Q: The target is a bacterial thioredoxin-dependent peroxiredoxin: MPLKPGDPAPDFSLPDGNGNPVNLKDFRGKWVVLYFYPRDNTPGCTTEACGFRDAYADYEASDVVVLGVSTDDAKSHTKFTTKYNLPFPLLTDADGAVSTAYESYGLKKFMGKEYMGISRNTFLIDPDGKIAKVYLKVKPDNHAAQILEDLAALRA

The starting minibinder is: NSEEERRRRRRRLKEMKNILLDAIDDLEEYMRKMGGDDSEEMRRLKAILKILMAMLEEVEEMLAALSQ

Predicted structure:
Amino acid sequence: MPLKPGDPAPDFSLPDGNGNPVNLKDFRGKWVVLYFYPRDNTPGCTTEACGFRDAYADYEASDVVVLGVSTDDAKSHTKFTTKYNLPFPLLTDADGAVSTAYESYGLKKFMGKEYMGISRNTFLIDPDGKIAKVYLKVKPDNHAAQILEDLAALRA
Amino acid sequence: NSEEERRRRRRRLKEMKNILLDAIDDLEEYMRKMGGDDSEEMRRLKAILKILMAMLEEVEEMLAALSQ
């Protein structure tokens, strides 16, 4: 069954750019924006990440955690974070297992060629660790702002 | 009216921008999976990428012009 609002968010422990484990369970009591993106430094992924950066003061003021996940390694994440001044962690899902559990890793097709990769999906997780909203096939522009609007509506 | 027409054009351009961003991301991801060789296919993909990037730049310029 696809993940839906009310479902427990699949648990994980993934390394950040410094190799330190980041555990989903440590964020109980806070809202979590968990976003999956295909690859560091591409224009769409950069637009999306910078959108979260530009909105970060609002996320921080609302006590919301932002976590990005891709299969890129910690070195790539550190370069991406530094280049664009990203104030939130980018986590490495090297084997795609967590992305798979979030139904965000699978067969992709480009110009008739097939390859495995991450789909651009976002999961809003409530303070009890349950899925509150699912965003599939996310368009990079304006995504961070849209989540803030949705979050405001959910908390009202 | 011309204000409604500007909003419709802005919306269409933003949709095009997102389509281009997705296409460029998919192309670059595919090129990475191919291993980055300097093959004839890789050269062709780089040429397509250049075209997509130019289209993205033009769409972004059009959006900026609508904002003044």

A: Every structure and every verdict on binding here comes from computation, and none from measurement.

Q: Should I prioritize a mutant of the binder with Lys33 to Ala and Glu41 to Asp?

A: There is no particular reason to; predicted binding is about the same. Lys33, in the binder's first helix, rests against target Tyr115 and hydrogen-bonds to the backbone of target Met116. Alanine only grazes that tyrosine, and binder Glu29 loses its hydrogen bond to it. In the second helix, position 41 gives up a faint contact with target Lys113. These contacts seem dispensable. The starting design remains the template, the best so far, on which the next edits are made.

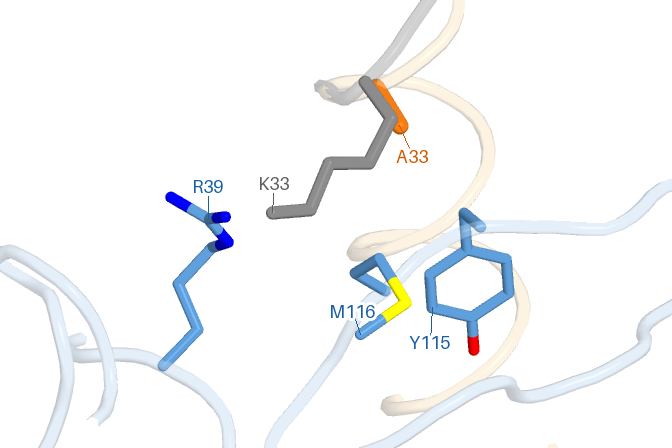
Lys33 to Ala near target Arg39, Tyr115 and Met116, with the old side chain gray, the new one orange and target residues blue. Only one of the repeated predictions is pictured each time, with dashes for its possible hydrogen bonds; some don't hold up in repeat predictions, and the text doesn't count them.

Q: Could Leu21 to Ile with Glu29 to Arg cost the binder some of its grip?

A: Yes, the predicted grip loosens greatly, so the template stays. Leu21 nestles among target Pro43, Gly44, Thr47 and Pro140, while Glu29 forms a salt bridge with target Lys108. The mutant cannot be placed reliably, so its contacts are unknown. Isoleucine's branch near the backbone may fit poorly, or arginine may be repelled by the lysine.

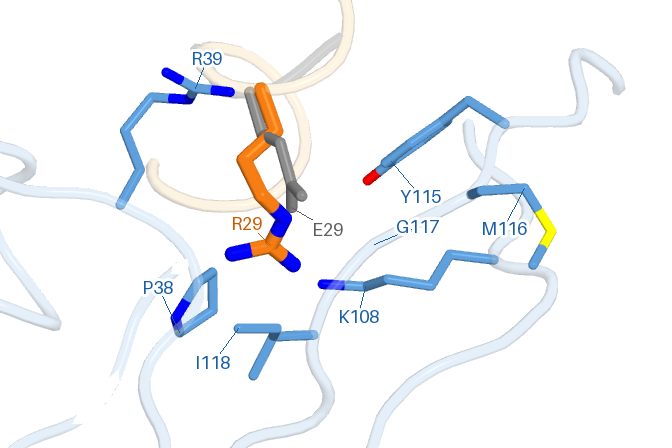
Glu29 to Arg, overlaid on the template's pose, near target Arg39, Lys108 and Tyr115.

Q: If we change Arg32 to Tyr, do we lose affinity?

A: No, we are predicted to gain it. Binder Arg32 lies against target Arg39, bringing two positive charges together. Tyrosine keeps the contact without the charge, which probably explains the gain, even though binder Lys33 stops leaning on target Tyr115. This mutant becomes the template.

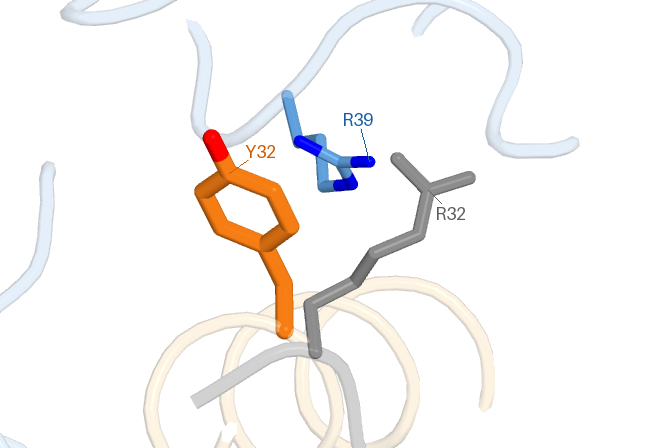
Arg32 to Tyr beside target Arg39.

Q: Which way does affinity move with Lys17 to Gln and Asp25 to Glu?

A: Sharply downward in the prediction, and neither edit is kept. Lys17 only brushes target Asp141, but Asp25 hydrogen-bonds to the target's Thr42 and the backbone of Gly44 and Cys45, and pairs with its Arg120. Glutamate's extra carbon could push the charge out of that network. This is an inference, since two edits come together and the mutant has no dependable bound structure.

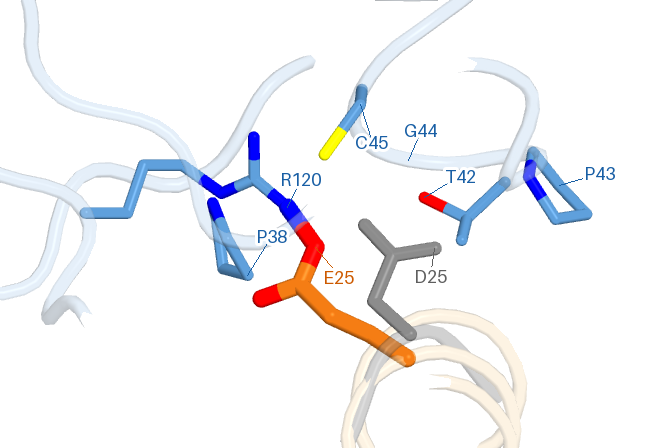
Asp25 to Glu among target Thr42, Gly44, Cys45 and Arg120.

Q: Would Ala23 to His be worth keeping for binding purposes?

A: Not especially; computed binding hardly changes. Both side chains merely skim target Phe110, so the larger ring seems to find nothing more to hold. The template keeps alanine.

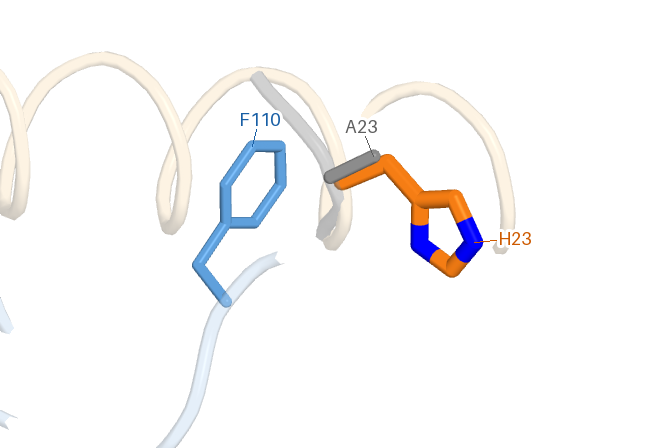
Ala23 to His beside target Phe110.

Q: Does Asp25 to His with Glu29 to Phe weaken or strengthen the grip?

A: It weakens the predicted grip severely, leaving the template as it is. No trustworthy pose emerges. Histidine is bulkier than Asp25 and lacks the negative charge that suits target Arg120. Phenylalanine cannot reproduce Glu29's salt bridge to target Lys108 or its hydrogen bonds to target Tyr115 and the Ile118 backbone. Either edit could be responsible.

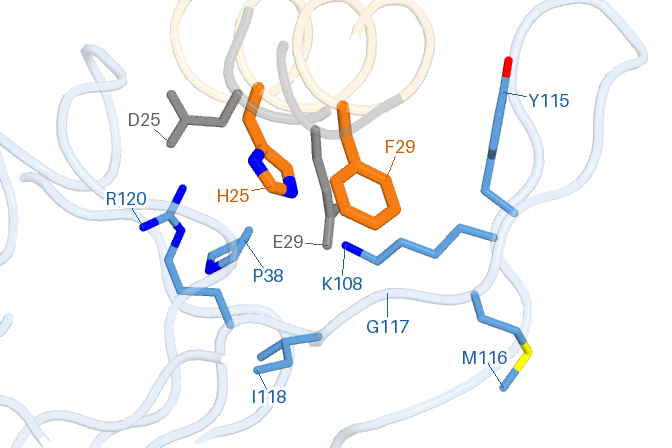
Asp25 to His and Glu29 to Phe near target Lys108, Tyr115, Ile118 and Arg120.

Q: Should Lys14 to Arg with Ile48 to Met be a priority?

A: Yes, predicted binding rises, and both edits enter the template. Lys14 scarcely reaches target Asp141, whereas arginine forms a salt bridge with it, and binder Lys17 now settles against it too. In the second helix, Met48 touches target Met111 less than isoleucine does. Arginine's longer reach looks the likelier cause, though this pair does not isolate it.

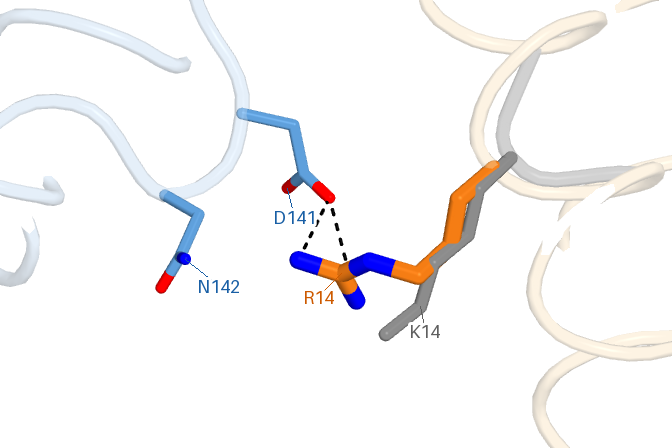
Lys14 to Arg near target Asp141 and Asn142.

Q: Could Ala23 to Thr and Tyr30 to Val cost some grip?

A: No, the modelled grip tightens, making this the template. Thr23 sits against target Phe110 more fully than alanine. Tyr30 contacts only target Lys113, while the smaller valine also meets Phe110 and Tyr115, and binder Leu45 gains contact with target Met111. Binder Glu29 switches its salt bridge from target Lys108 to Arg39, which also has the like charge of binder Lys33 nearby. Closer nonpolar packing plausibly explains the pair's gain.

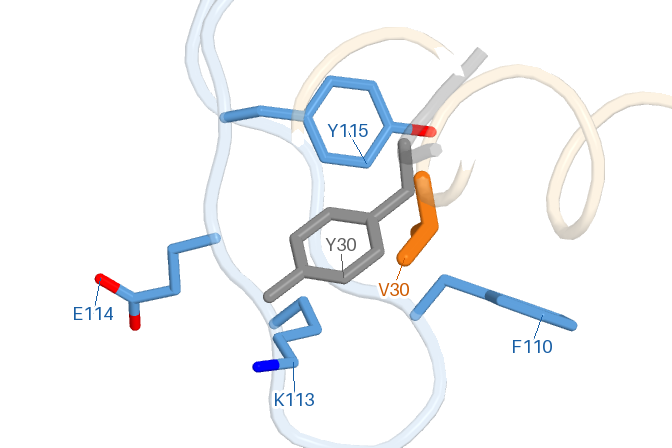
Tyr30 to Val near target Phe110, Lys113 and Tyr115.

Q: Do we lose affinity by changing Arg14 to Met?

A: Yes, predicted affinity falls. Methionine lies against target Asp141 but cannot form a salt bridge, and binder Asn18 loses its packing there too. This single edit suggests that the charge pairing matters, so the template retains Arg14.

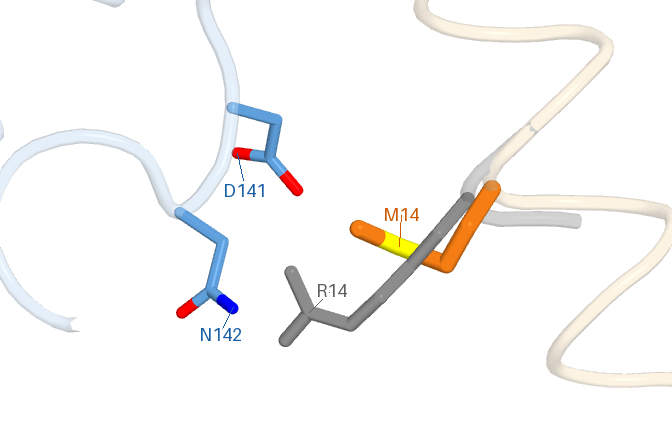
Arg14 to Met near target Asp141 and Asn142.

Q: In which direction do Asp26 to Asn and Leu27 to Tyr move affinity?

A: Neither; the prediction stays about level. Both positions remain against target Phe110, and Tyr27 also reaches target Met111. That addition may be offset elsewhere: binder Asp22, Thr23 and Leu45 lose their respective interactions with target Lys139, Phe110 and Met111. The template is unchanged.

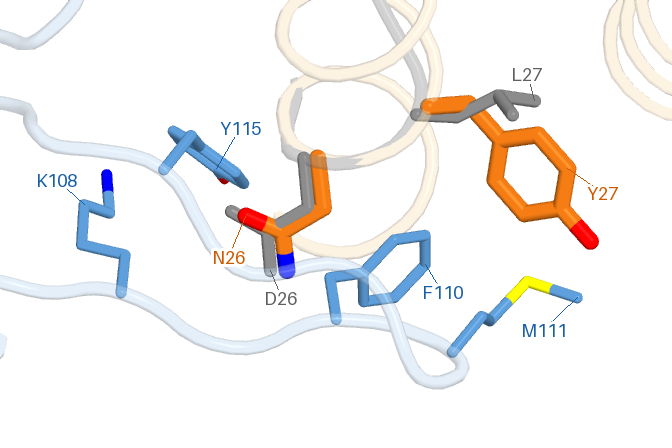
Asp26 to Asn and Leu27 to Tyr near target Lys108, Phe110 and Met111.

Q: Would Glu28 to Leu, Glu29 to Met, Lys33 to His and Asp37 to Lys be worth adopting together?

A: Yes, binding is predicted to improve, and all four join the template. Leu28 keeps the contact with target Thr42 and adds Pro43. Met29 trades a salt bridge with target Arg39 for packing against it, still touching Tyr115. His33 also stays on that tyrosine, losing lysine's hydrogen bond to the target Met116 backbone but removing a positive charge near Arg39. Position 37, in a binder loop, has no lasting contact either way. Added nonpolar contact and reduced repulsion may outweigh the packing lost by binder Thr23 and Val30, but no one edit can be credited.

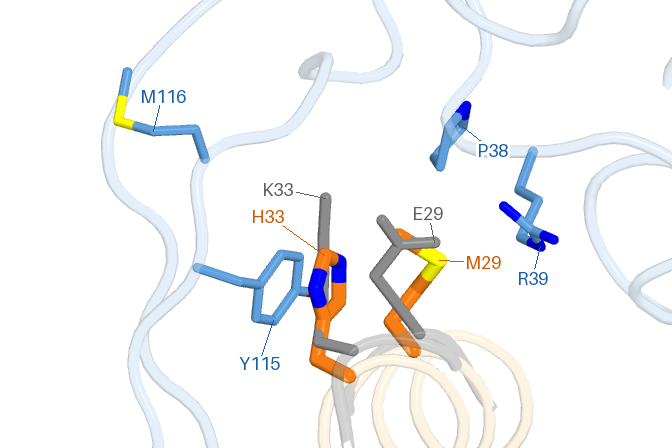
Glu29 to Met and Lys33 to His near target Arg39, Tyr115 and Met116.

Q: Do Arg14 to Lys and Met29 to Gln strengthen or weaken the hold?

A: They weaken the predicted hold and are dropped. Lysine keeps the charge but loses the salt bridge to target Asp141, again suggesting that reach matters. Gln29 preserves the packing with target Arg39 and Tyr115 and adds a hydrogen bond to the former, while binder Leu28 slips off target Pro43. Both edits may contribute.

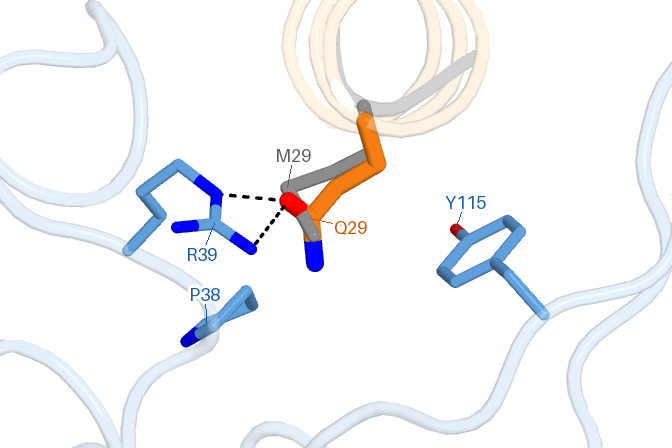
Met29 to Gln near target Pro38, Arg39 and Tyr115.

Q: Should I prioritize the mutant with Asp25 to Thr, Leu27 to Ile, Glu41 to Asp and Leu45 to Phe?

A: Not particularly; expected binding is much the same, and the template stands. Thr25 replaces aspartate's network with a hydrogen bond to target Arg120 and contact with Pro38. Ile27 stays on target Phe110, and Asp41 keeps a salt bridge to target Lys113. Phe45 spreads from target Met111 onto Phe110 and Lys113. This broader packing may compensate for losses at position 25, or compact threonine may simply be tolerated there.

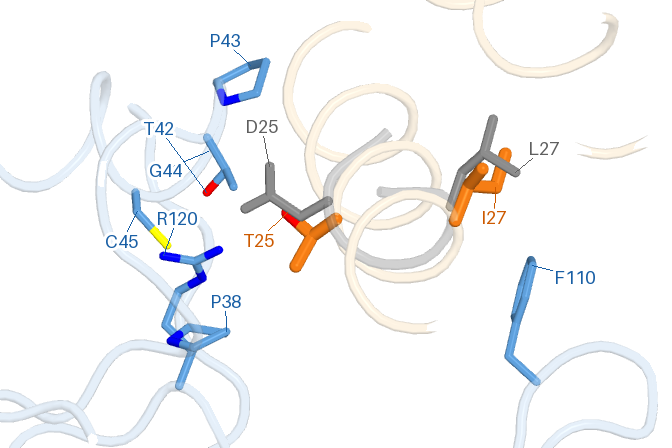
Asp25 to Thr and Leu27 to Ile near target Pro38, Thr42, Phe110 and Arg120.

Q: Could Asn18 to Trp, Leu27 to Asp, Tyr32 to Gln and His33 to Ile cost the binder grip?

A: Yes, the computed grip loosens dramatically, so none is carried forward. Trp18 still touches target Lys139, but exchanges asparagine's packing and backbone hydrogen bond at target Asp141 for a different hydrogen bond to it. Binder Lys17 loses its hold on that aspartate, and binder Leu21 leaves target Thr47. Asp27 puts a charge against target Phe110, while Gln32 and Ile33 keep their positions' partners. Tryptophan's bulk and a charge on a nonpolar ring are plausible causes, despite some contacts gained elsewhere.

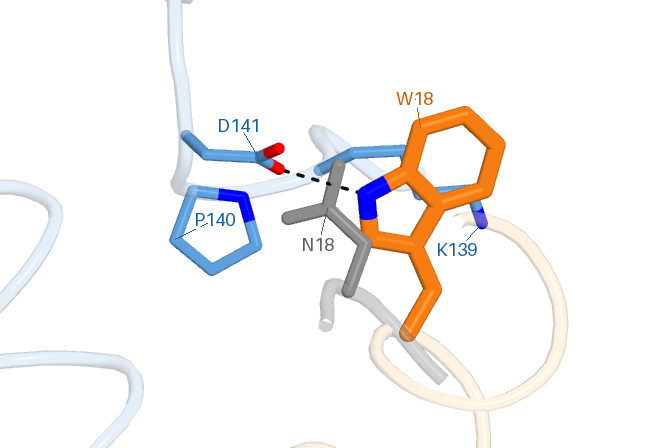
Asn18 to Trp near target Lys139, Pro140 and Asp141.

Q: If we change Asp22 to Lys, do we lose affinity?

A: No, predicted affinity is roughly kept. The salt bridge to target Lys139 disappears and lysine finds no stable partner, so that bridge apparently adds little, perhaps because water competes for both charges. The template is unchanged.

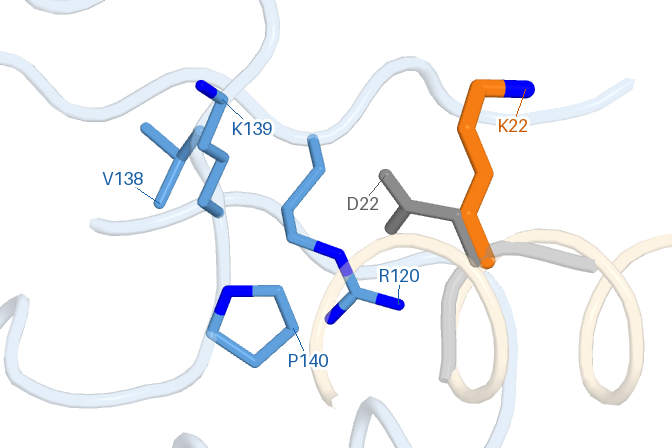
Asp22 to Lys near target Val138, Lys139 and Pro140.

Q: Where does affinity go with Asp22 to Ile and Leu49 to Val?

A: Upward, by prediction, and this mutant becomes the template. Ile22 gives up the salt bridge and lies against target Lys139 and Pro140, whose carbon chain and ring can suit a nonpolar neighbor. Binder position 49 has no persistent target contact before or after. Isoleucine is the likelier contributor, though an indirect effect of valine remains possible.

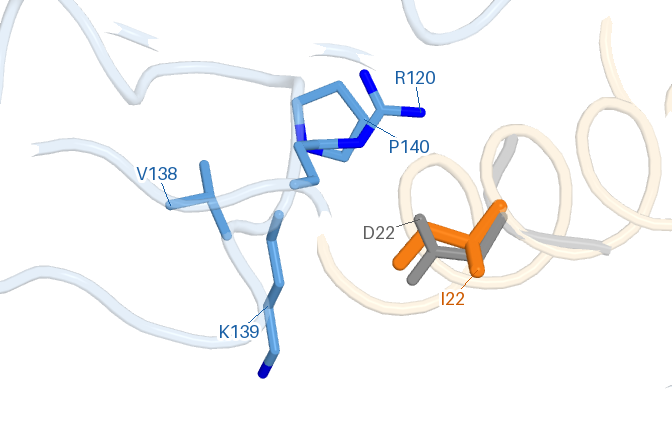
Asp22 to Ile near target Val138, Lys139 and Pro140.

Q: Would Tyr32 to Leu with Glu41 to Asp be worth keeping?

A: Not especially; modelled binding barely moves, and the template stays. Leu32 loses tyrosine's hydrogen bond to target Arg39 but still rests against it, consistent with uncharged packing being enough there. Asp41 preserves the salt bridge to target Lys113, while binder Leu45 parts from target Met111.

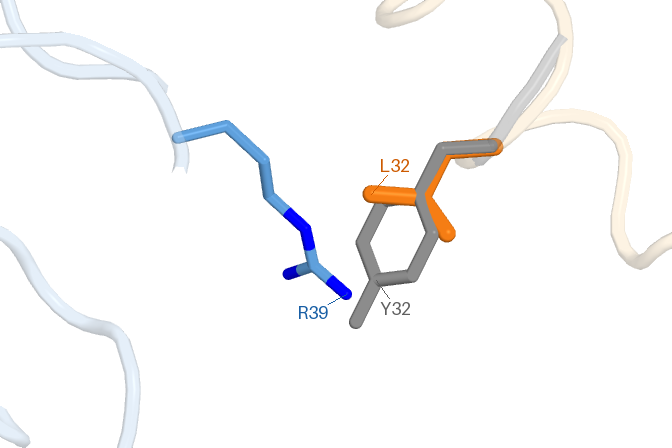
Tyr32 to Leu beside target Arg39.

Q: Which design comes out best overall?

A: The template produced by Asp22 to Ile and Leu49 to Val, which also carries Arg14, Thr23, Leu28, Met29, Val30, Tyr32, His33, Lys37 and Met48. It is predicted to bind far better than the start, with a confidently modelled interface.

Its sequence is: NSEEERRRRRRRLREMKNILLITIDDLLMVMYHMGGKDSEEMRRLKAMVKILMAMLEEVEEMLAALSQ

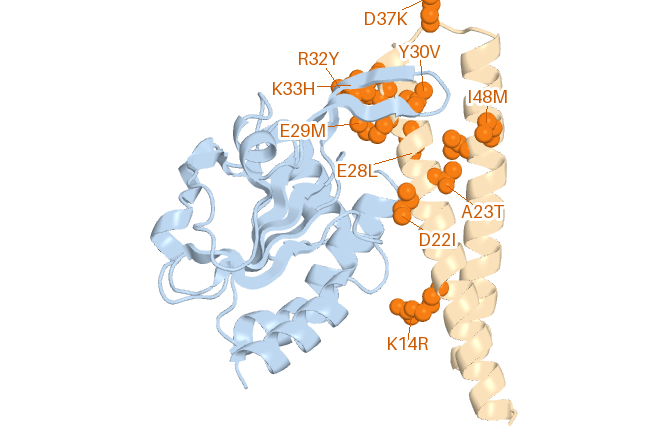
The final complex, with the target pale blue, the binder pale orange and side chains that differ from the start as orange spheres.

Q: What does this target want from a binder?

A: The predictions favor an interface carried mostly by the first helix. At its center, Leu21 fits against target Pro43, Gly44, Thr47 and Pro140, and Asp25 bonds to target Thr42, Gly44, Cys45 and Arg120. A short polar side chain seems to suit position 25, where threonine is tolerated alongside other edits. Toward one end, the predictions favor Arg14 pairing with target Asp141, supported by binder Lys17 and Asn18, and nonpolar Ile22 beside target Lys139 and Pro140.

Toward the other end, they favor uncharged packing against target Arg39, from Met29 and a tyrosine or leucine at 32. Nonpolar binder residues at 27, 30, 45 and 48 cover the target's Phe110 and Met111 patch.

They argue against arginine at binder position 32 and against giving up the salt bridge at 14. More tentatively, since these edits come in combinations, they disfavor glutamate or histidine at 25, isoleucine at 21, tryptophan at 18, aspartate at 27, and arginine or phenylalanine at 29.